# Changing a nanobody against a bacterial DUF2058 protein, residue by residue

The target was a bacterial DUF2058 domain-containing protein.

Target sequence: MGLSLQDQLLKAGVADKKQANKANKEKRAQRKENKGKNNTPEINKTRQEQLAQAKRSAELNRQFNREKEKQEKLAQVKQLIEENHLDLRKYENPYYFKVGNKIKKLYVNDEITKKLGQGELAIVTLNSVYEIVPANVARKIADRDPDALVVLHKPEEES

Starting nanobody, numbered sequentially: QVQLQESGGGLVQAGGSLRLSCAASERIPDNYLVGWFRQAPGREREFLAQILWGFGRTYYAESVKDRTTISRDNAKNTVYLEMNNLNADDTGIYFCAAVEDSSSRPPAPFDYWGQGTQVTVSS

The predicted pose of the binder on its target:
């Protein structure tokens, strides 16, 4: 019995002997490596994967908590605006201000215009809504969401 | 695209009150205005009131401000019009409208309109 039946079948429908030996070697090496590592290197690899997963989970939990705190601060900003905004319904004089590259306006009177210029009143925003609030309230709003502060002028110093 | 549906119209006795609802098909963004108009037969459409959705800032036509209230319910995505002390001149089709606030002088140039609801005031 020279060549085995297995060798003849491989020749008929499979790659040459070199390619077959290469596939078997890789398959055995892969299985041996996996079994041999259960007591030493593989256990260490699994522990490293578990630590990496724990770090990812901890980071996701921190991101969730930061987002929750952000939403709580935005809710506080909304409440501060709702409780402190000026009622502008009666006024007819436009007040123009920049938001990025755009010009926005609110309707005010001369007293409000003066107080805006003196830094006693400010313009704040949430969700593209613009309101006028006292400057002290605007600072509380900015502490929670710096992007909400649109206009707060400094009082002019003596020239 | 916001779609608006008015309800609550019908026959009302003179001296009575109406309460109309305007339900939006989608959540109304905070920077949107919702307004109420009416049209009597043979007359031009008349502005009544508007509300800024996010913070509830309102504006009323002078002719009706003493007896009219516009309000909103965030949870129901709905705007209301209440009007008291009705008379025959209040008969007409009442329309809800919406627009993104462009910082226009009130009343805003509304773009999105409901189909209207009939209110008839009887003596």
């Amino acid at each position: 019995m020279g060549l085995s039946l297995q060798d003849q079948l491989l020749k008929a429908g499979v790659a040459d002997k070199k390619q077959a030996n290469k596939a078997n070697k890789e398959k055995r090496a892969q299985r041996k490596e996996n079994k041999g590592k259960n007591n030493t290197p593989e256990i260490n690899k699994t522990r490293q994967e578990q630590l990496a997963q724990a770090k990812r989970s901890a980071e996701l939990n921190r991101q969730f908590n930061r987002e929750k705190e952000k939403q709580e601060k935005l809710a506080q900003v909304k409440q501060l605006i709702e409780e402190n905004h000026l009622d502008l319904r009666k006024y007819e004089n436009p007040y123009y201000f920049k938001v990025g590259n755009k010009i926005k306006k609110l309707y005010v009177n001369d007293e409000i215009t003066k107080k805006l210029g003196q830094g006693e009143l400010a313009i704040v925003t949430l969700n593209s809504v613009y309101e006028i609030v006292p400057a002290n309230v605007a600072r509380k709003i900015a502490d929670r969401d710096p992007d909400a502060l649109v206009v707060l002028h400094k009082p002019e110093e003596e020239s | 695209q916001v779609q608006l549906q008015e309800s609550g119209g019908g026959l009302v006795q003179a001296g009575g009150s109406l309460r109309l609802s305007c339900a939006a098909s989608e959540r109304i963004p905070d920077n949107y205005l919702v307004g109420w108009f009416r049209q009597a037969p043979g007359r031009e459409r008349e502005f009544l009131a508007q509300i800024l959705w996010g913070f509830g800032r309102t504006y009323y036509a002078e002719s009706v401000k003493d007896r009219t209230t516009i309000s909103r319910d965030n949870a129901k995505n709905t705007v209301y019009l209440e009007m008291n002390n009705l008379n025959a001149d209040d008969t007409g089709i009442y329309f809800c409208a919406a627009v993104e606030d462009s910082s226009s002088r009130p009343p805003a140039p509304f773009d999105y309109w409901g189909q209207g609801t009939q209110v008839t005031v009887s003596s």

All structures here were modeled, so every effect on binding is a prediction rather than a measurement.

## F55L

The first variant put leucine in place of the binder's Phe55, a CDR2 residue that lay against the target's Lys78, Ile81, Glu82, Leu126 and Val129. Introduced into this binder, F55L was a predicted setback for binding. The variant could not be placed reliably on the target. Leucine is hydrophobic too, but probably covered this patch less well than a flat ring.

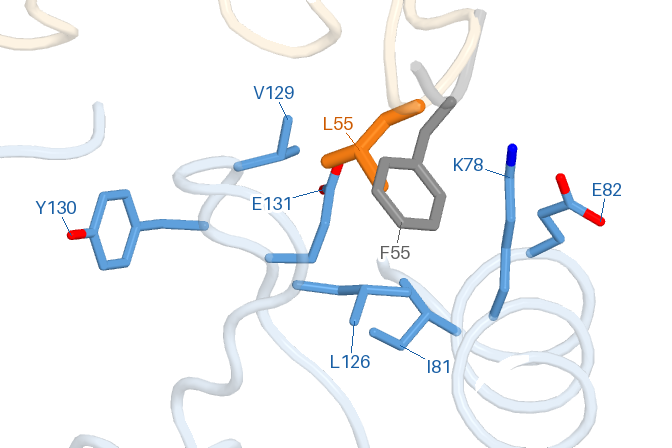
F55L laid onto the earlier design's pose near the target's Ile81, Leu126 and Val129, with the old side chain gray, the new one orange and target residues blue. Here and below, any dashes link polar atoms that lie close in one sampled model; the text goes by what most predictions agree on, which may be fewer bonds.

## R105V

In CDR3, the binder's Arg105 formed a salt bridge with the target's Glu92, hydrogen-bonded to the backbone of Tyr91 and rested on Tyr107. Should R105V be adopted, the models suggested, the target would be held more weakly. No dependable binding arrangement emerged. Valine's short, branched side chain may have suited the loop poorly, or this interface may have needed arginine's polar contacts.

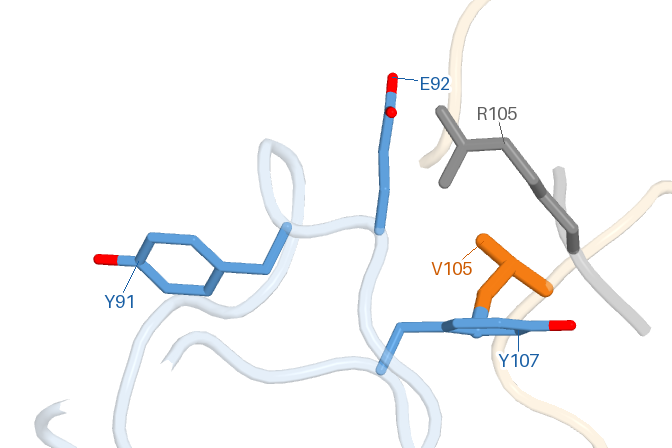
R105V beside the target's Tyr91, Glu92 and Tyr107.

## F55W

This change set a larger ring at the binder's Phe55, on the target patch around Ile81, Leu126 and Val129. After F55W, the computed affinity was lower. The complex was too uncertain to assign contacts. Since leucine had also fallen short, the site seemed to select for phenylalanine's size and shape.

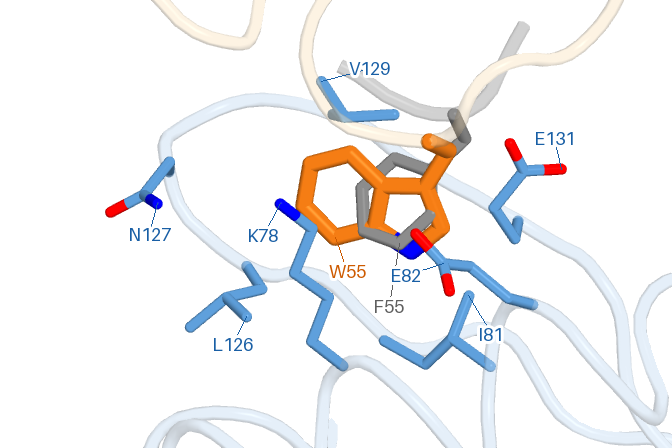
F55W among the target's Lys78, Ile81, Glu82, Leu126 and Val129.

## N31L

The binder's Asn31, in CDR1, leaned on the target's Ser128. There was reason to expect that N31L made binding much weaker. The models did not settle on a trustworthy placement. Leucine is close to asparagine in size, so its hydrophobicity beside a polar target loop was a plausible cause.

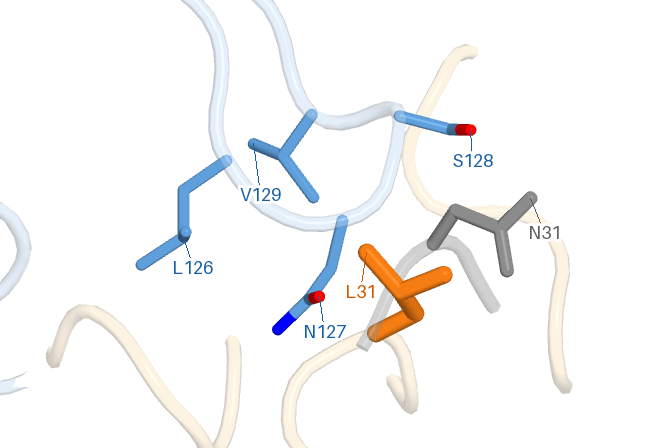
N31L next to the target's Asn127, Ser128 and Val129.

## R57K

The binder's Arg57, in CDR2, made a salt bridge with the target's Glu131. In this binder, R57K was a predicted step back for binding. It left the nanobody's position in doubt. Lysine kept the positive charge, but presumably could not match the reach and hydrogen bonding of arginine's guanidinium group.

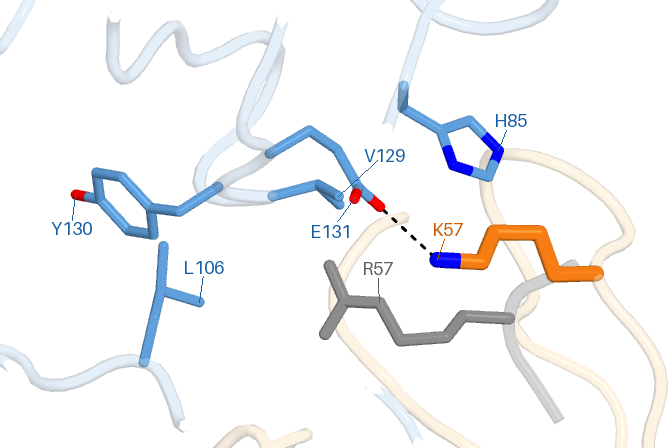
R57K near the target's His85, Val129 and Glu131.

## G54F

The binder's Gly54, in CDR2, only grazed the target's Lys78. With G54F adopted, the target was predicted to be held much more tightly, and this variant became the incumbent.

Phe54 lay against the target's Lys78, Leu126 and Asn127, and its backbone hydrogen-bonded to Lys78. Nearby, the binder's Leu52 now met the target's Val129, while Arg57 gained a salt bridge to the target's Glu82. The ring probably filled space that glycine had left empty and helped seat the whole loop.

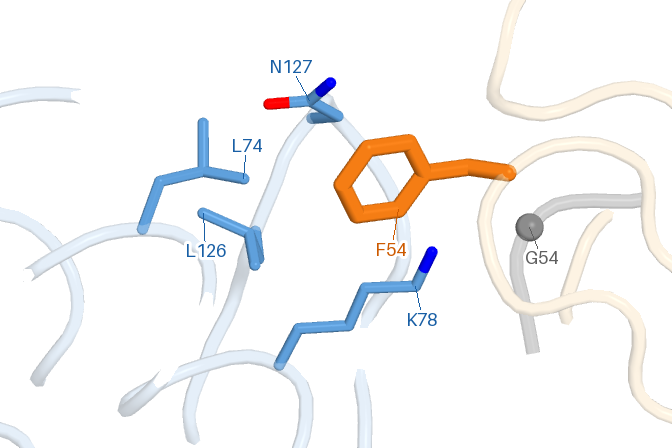
G54F with the target's Leu74, Lys78, Leu126 and Asn127.

## R105S

In the new incumbent, the binder's Arg105 hydrogen-bonded to the backbone of the target's Tyr91, but no longer paired with Glu92. After R105S, the predicted affinity was about the same, and arginine stayed. Serine merely brushed the target's Leu88, Arg89, Tyr91 and Tyr107. With Phe54 in place, the hydrogen bond appeared dispensable.

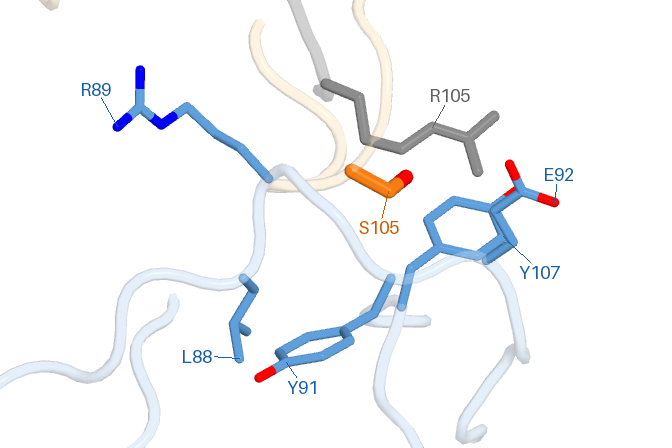
R105S near the target's Leu88, Arg89, Tyr91 and Tyr107.

## F55K

Here lysine replaced the binder's Phe55, which still covered the target's Lys78, Ile81, Glu82, Leu126 and Val129. The models gave reason to expect much weaker binding with F55K. They offered no convincing complex. Although Glu82 was a possible charge partner, losing the ring and putting a charge against hydrophobic residues likely outweighed any attraction.

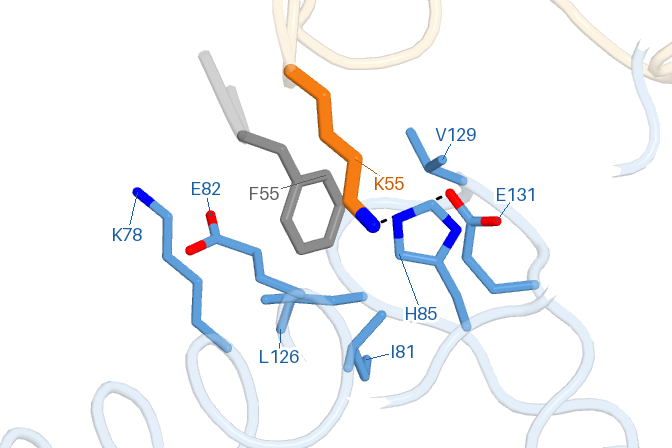
F55K among the target's Lys78, Ile81, Glu82, Leu126 and Val129.

## P106W

The binder's Pro106, in CDR3, sat against the target's Arg89. Introduced into the incumbent, P106W was a predicted improvement for binding, and it was carried forward alongside G54F.

Trp106 also sat against Arg89, and its neighbors made new contacts. The binder's Ser103 met the target's Tyr107, while Ser104 touched the target's Leu88 and hydrogen-bonded to the Tyr107 backbone. A broad indole ring is a good partner for arginine, and removing proline may also have let the loop settle closer.

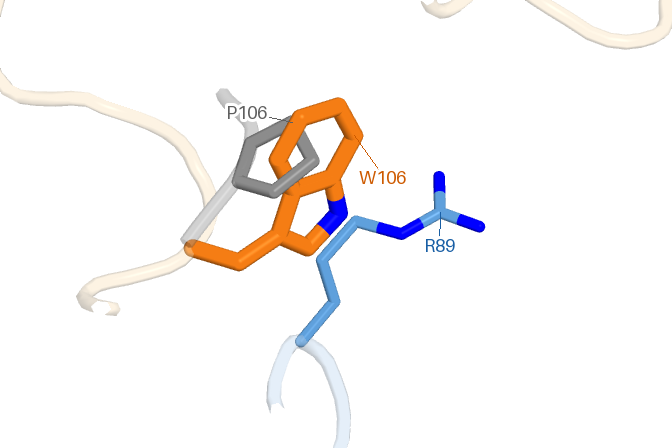
P106W beside the target's Arg89.

## N31M

This variant tried methionine at the binder's Asn31, still in contact with the target's Ser128. Should N31M be adopted, the expected hold on the target would be weaker. Methionine kept the Ser128 contact, so the contacts alone did not explain the drop. Together with leucine, it suggested that this spot disfavored hydrophobic side chains.

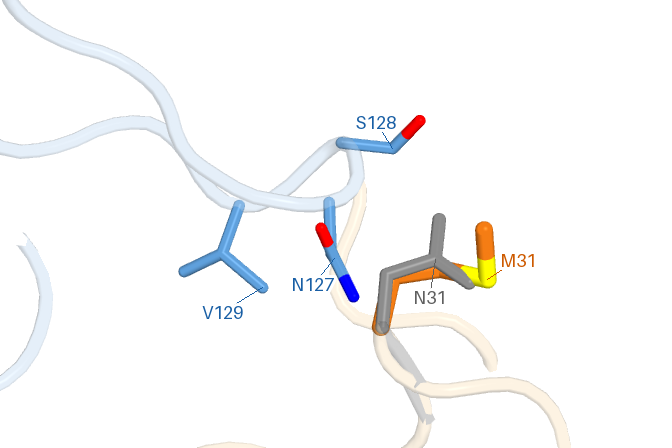
N31M next to the target's Asn127, Ser128 and Val129.

## R57P

By now the binder's Arg57 formed salt bridges with the target's Glu82 and Glu131 and rested on His85. After R57P, the modeled affinity was far lower. Proline made no lasting contact with the target. The binder's Phe55 also lost the target's Leu126, although Phe54 picked up Val129. Losing the salt bridges was the likely main cost, perhaps compounded by proline distorting the backbone.

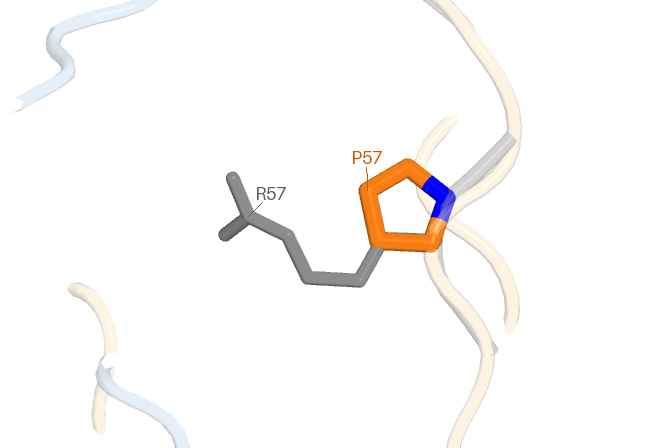
R57P, with the old binder laid onto the new pose.

## W106Y

Tyrosine replaced the binder's Trp106, which lay against the target's Arg89. There was reason to expect that W106Y weakened binding. Tyr106 still touched Arg89, so the partner was unchanged. Tryptophan's larger face may simply have covered the arginine better than either tyrosine or proline.

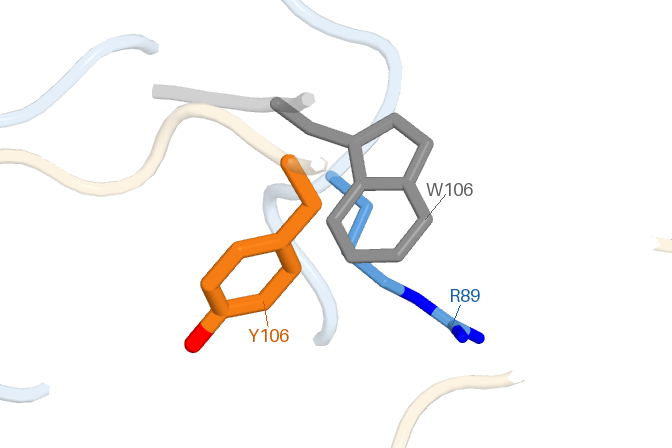
W106Y beside the target's Arg89.

## S104D

The binder's Ser104 touched the target's Leu88 and hydrogen-bonded to the backbone of Tyr107. Introduced into the incumbent, S104D was a computed setback for binding. Aspartate held no consistent contact with the target. A carboxylate is costly to strip of water, and it probably fitted poorly where a small, neutral residue had tucked between a leucine and a strand's backbone.

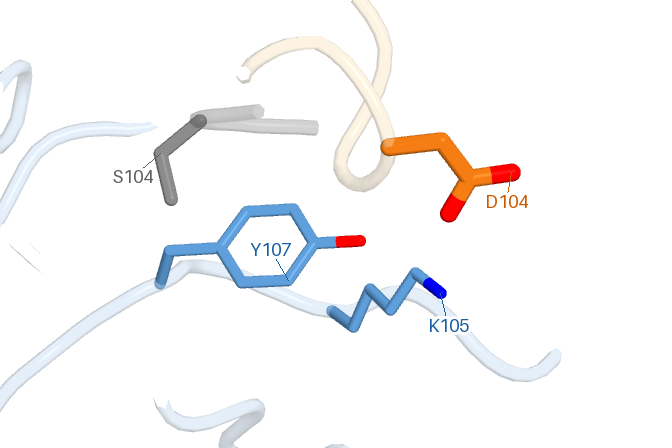
S104D near the target's Lys105 and Tyr107, with the old binder laid onto the new pose.

## R105M

In this incumbent, the binder's Arg105 simply rested on the target's Tyr107. With R105M adopted, the target was predicted to be held about as tightly, and the incumbent stood. Methionine lay on the same ring, which suggested that the contact did not require a positive charge.

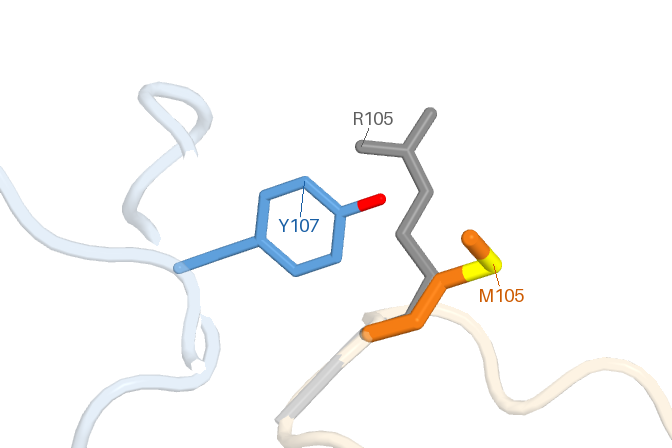
R105M beside the target's Tyr107.

## R105Q

Glutamine was next to replace the binder's Arg105 against the target's Tyr107. After R105Q, the expected affinity was essentially unchanged, and arginine was again retained. Gln105 preserved the contact. The position looked tolerant in designs carrying Phe54; valine had been tried only in the starting design, so its result was not directly comparable.

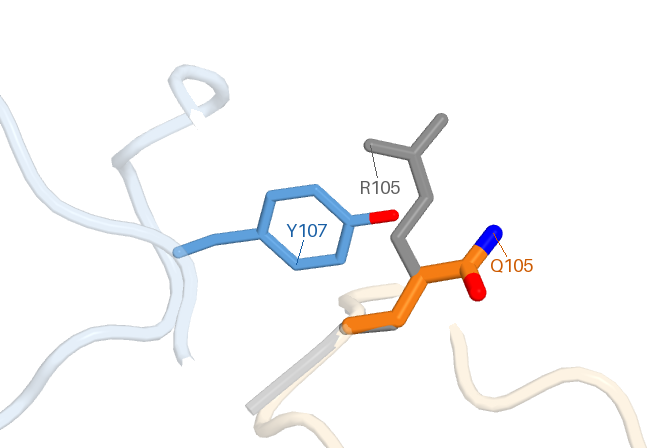
R105Q beside the target's Tyr107.

## L52V

The binder's Leu52, in CDR2, touched the target's Val129. The models gave reason to expect that L52V made binding much weaker. Valine had no stable target contact, and the binder's Phe55 lost the target's Leu126. The shorter side chain apparently could not reach Val129, and may have given less support to the neighboring hydrophobic cluster.

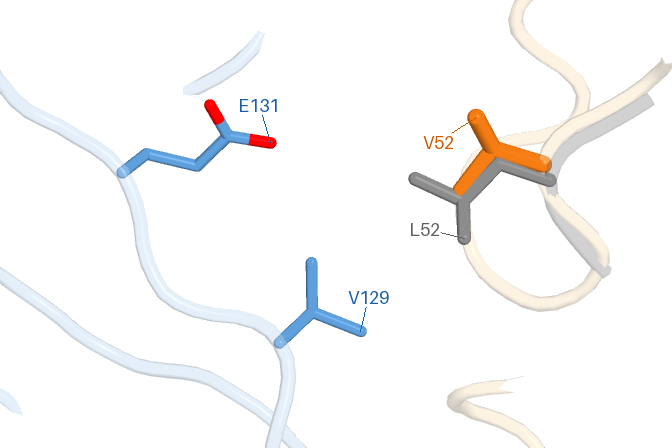
L52V near the target's Val129 and Glu131.

## R57K with Phe54 and Trp106 present

Lysine was tried again at the binder's Arg57, which now bridged the target's Glu82 and Glu131 and lay against His85. In this binder, R57K was a large predicted setback. The modeled complex was unreliable. The penalty exceeded that in the starting design, plausibly because lysine's single amino group could not span both glutamates as arginine had.

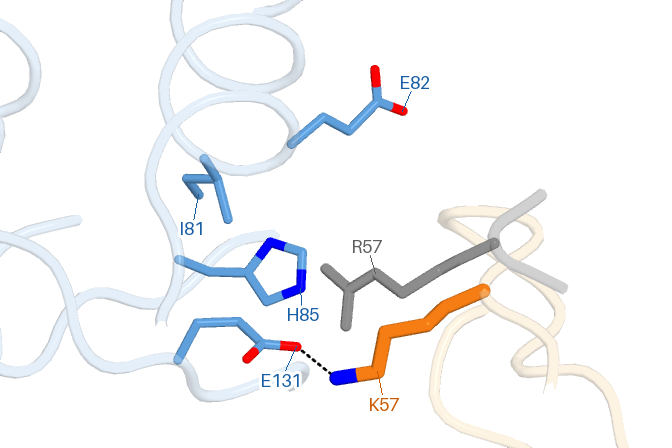
R57K among the target's Ile81, Glu82, His85 and Glu131.

## The resulting design

The best design overall carried G54F and P106W. It was predicted to bind far better than the starting nanobody, with moderate confidence in the modeled interface.

Final sequence: QVQLQESGGGLVQAGGSLRLSCAASERIPDNYLVGWFRQAPGREREFLAQILWFFGRTYYAESVKDRTTISRDNAKNTVYLEMNNLNADDTGIYFCAAVEDSSSRWPAPFDYWGQGTQVTVSS

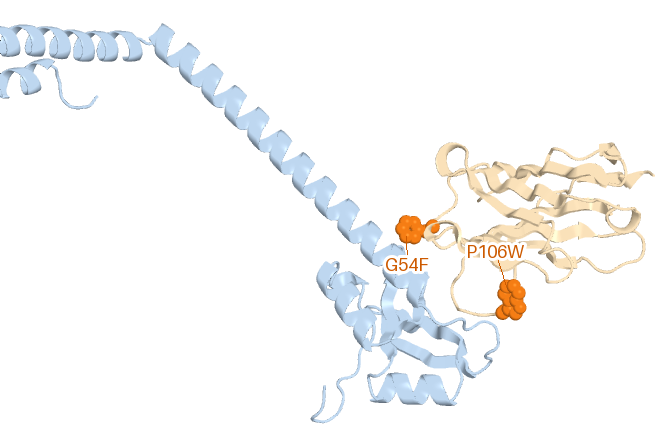
The whole final complex, with the target pale blue, the binder pale orange and the changed side chains at positions 54 and 106 as orange spheres.

## What this target wants from a binder

The predictions favored a hydrophobic CDR2 cluster on the target surface formed by Lys78, Ile81, Leu126 and Val129. That meant phenylalanine at binder positions 54 and 55, with leucine's reach at 52. Beside the cluster, they favored arginine specifically at 57, paired with the target's Glu82 and Glu131.

In CDR3, they favored tryptophan at 106 against the target's Arg89, and small, neutral serine at 104 against the target's Leu88 and the Tyr107 backbone. Position 105 was forgiving once Phe54 was present, with serine, methionine or glutamine each faring about as well as arginine.

In CDR1, polar Asn31 was preferred beside the target's Ser128. The binder's Asp30 hydrogen-bonded to the target's Asn127, and its Tyr59 touched the target's Arg89, but neither was varied. Also untested was the binder's framework Arg72, whose positive charge sat close to that of the target's Lys78.

The predictions argued against resizing or charging the binder's Phe55, shortening Leu52, shrinking the ring at 106, or placing a hydrophobic residue at 31 or aspartate at 104. They also disfavored replacing Arg57, even with a lysine of the same charge.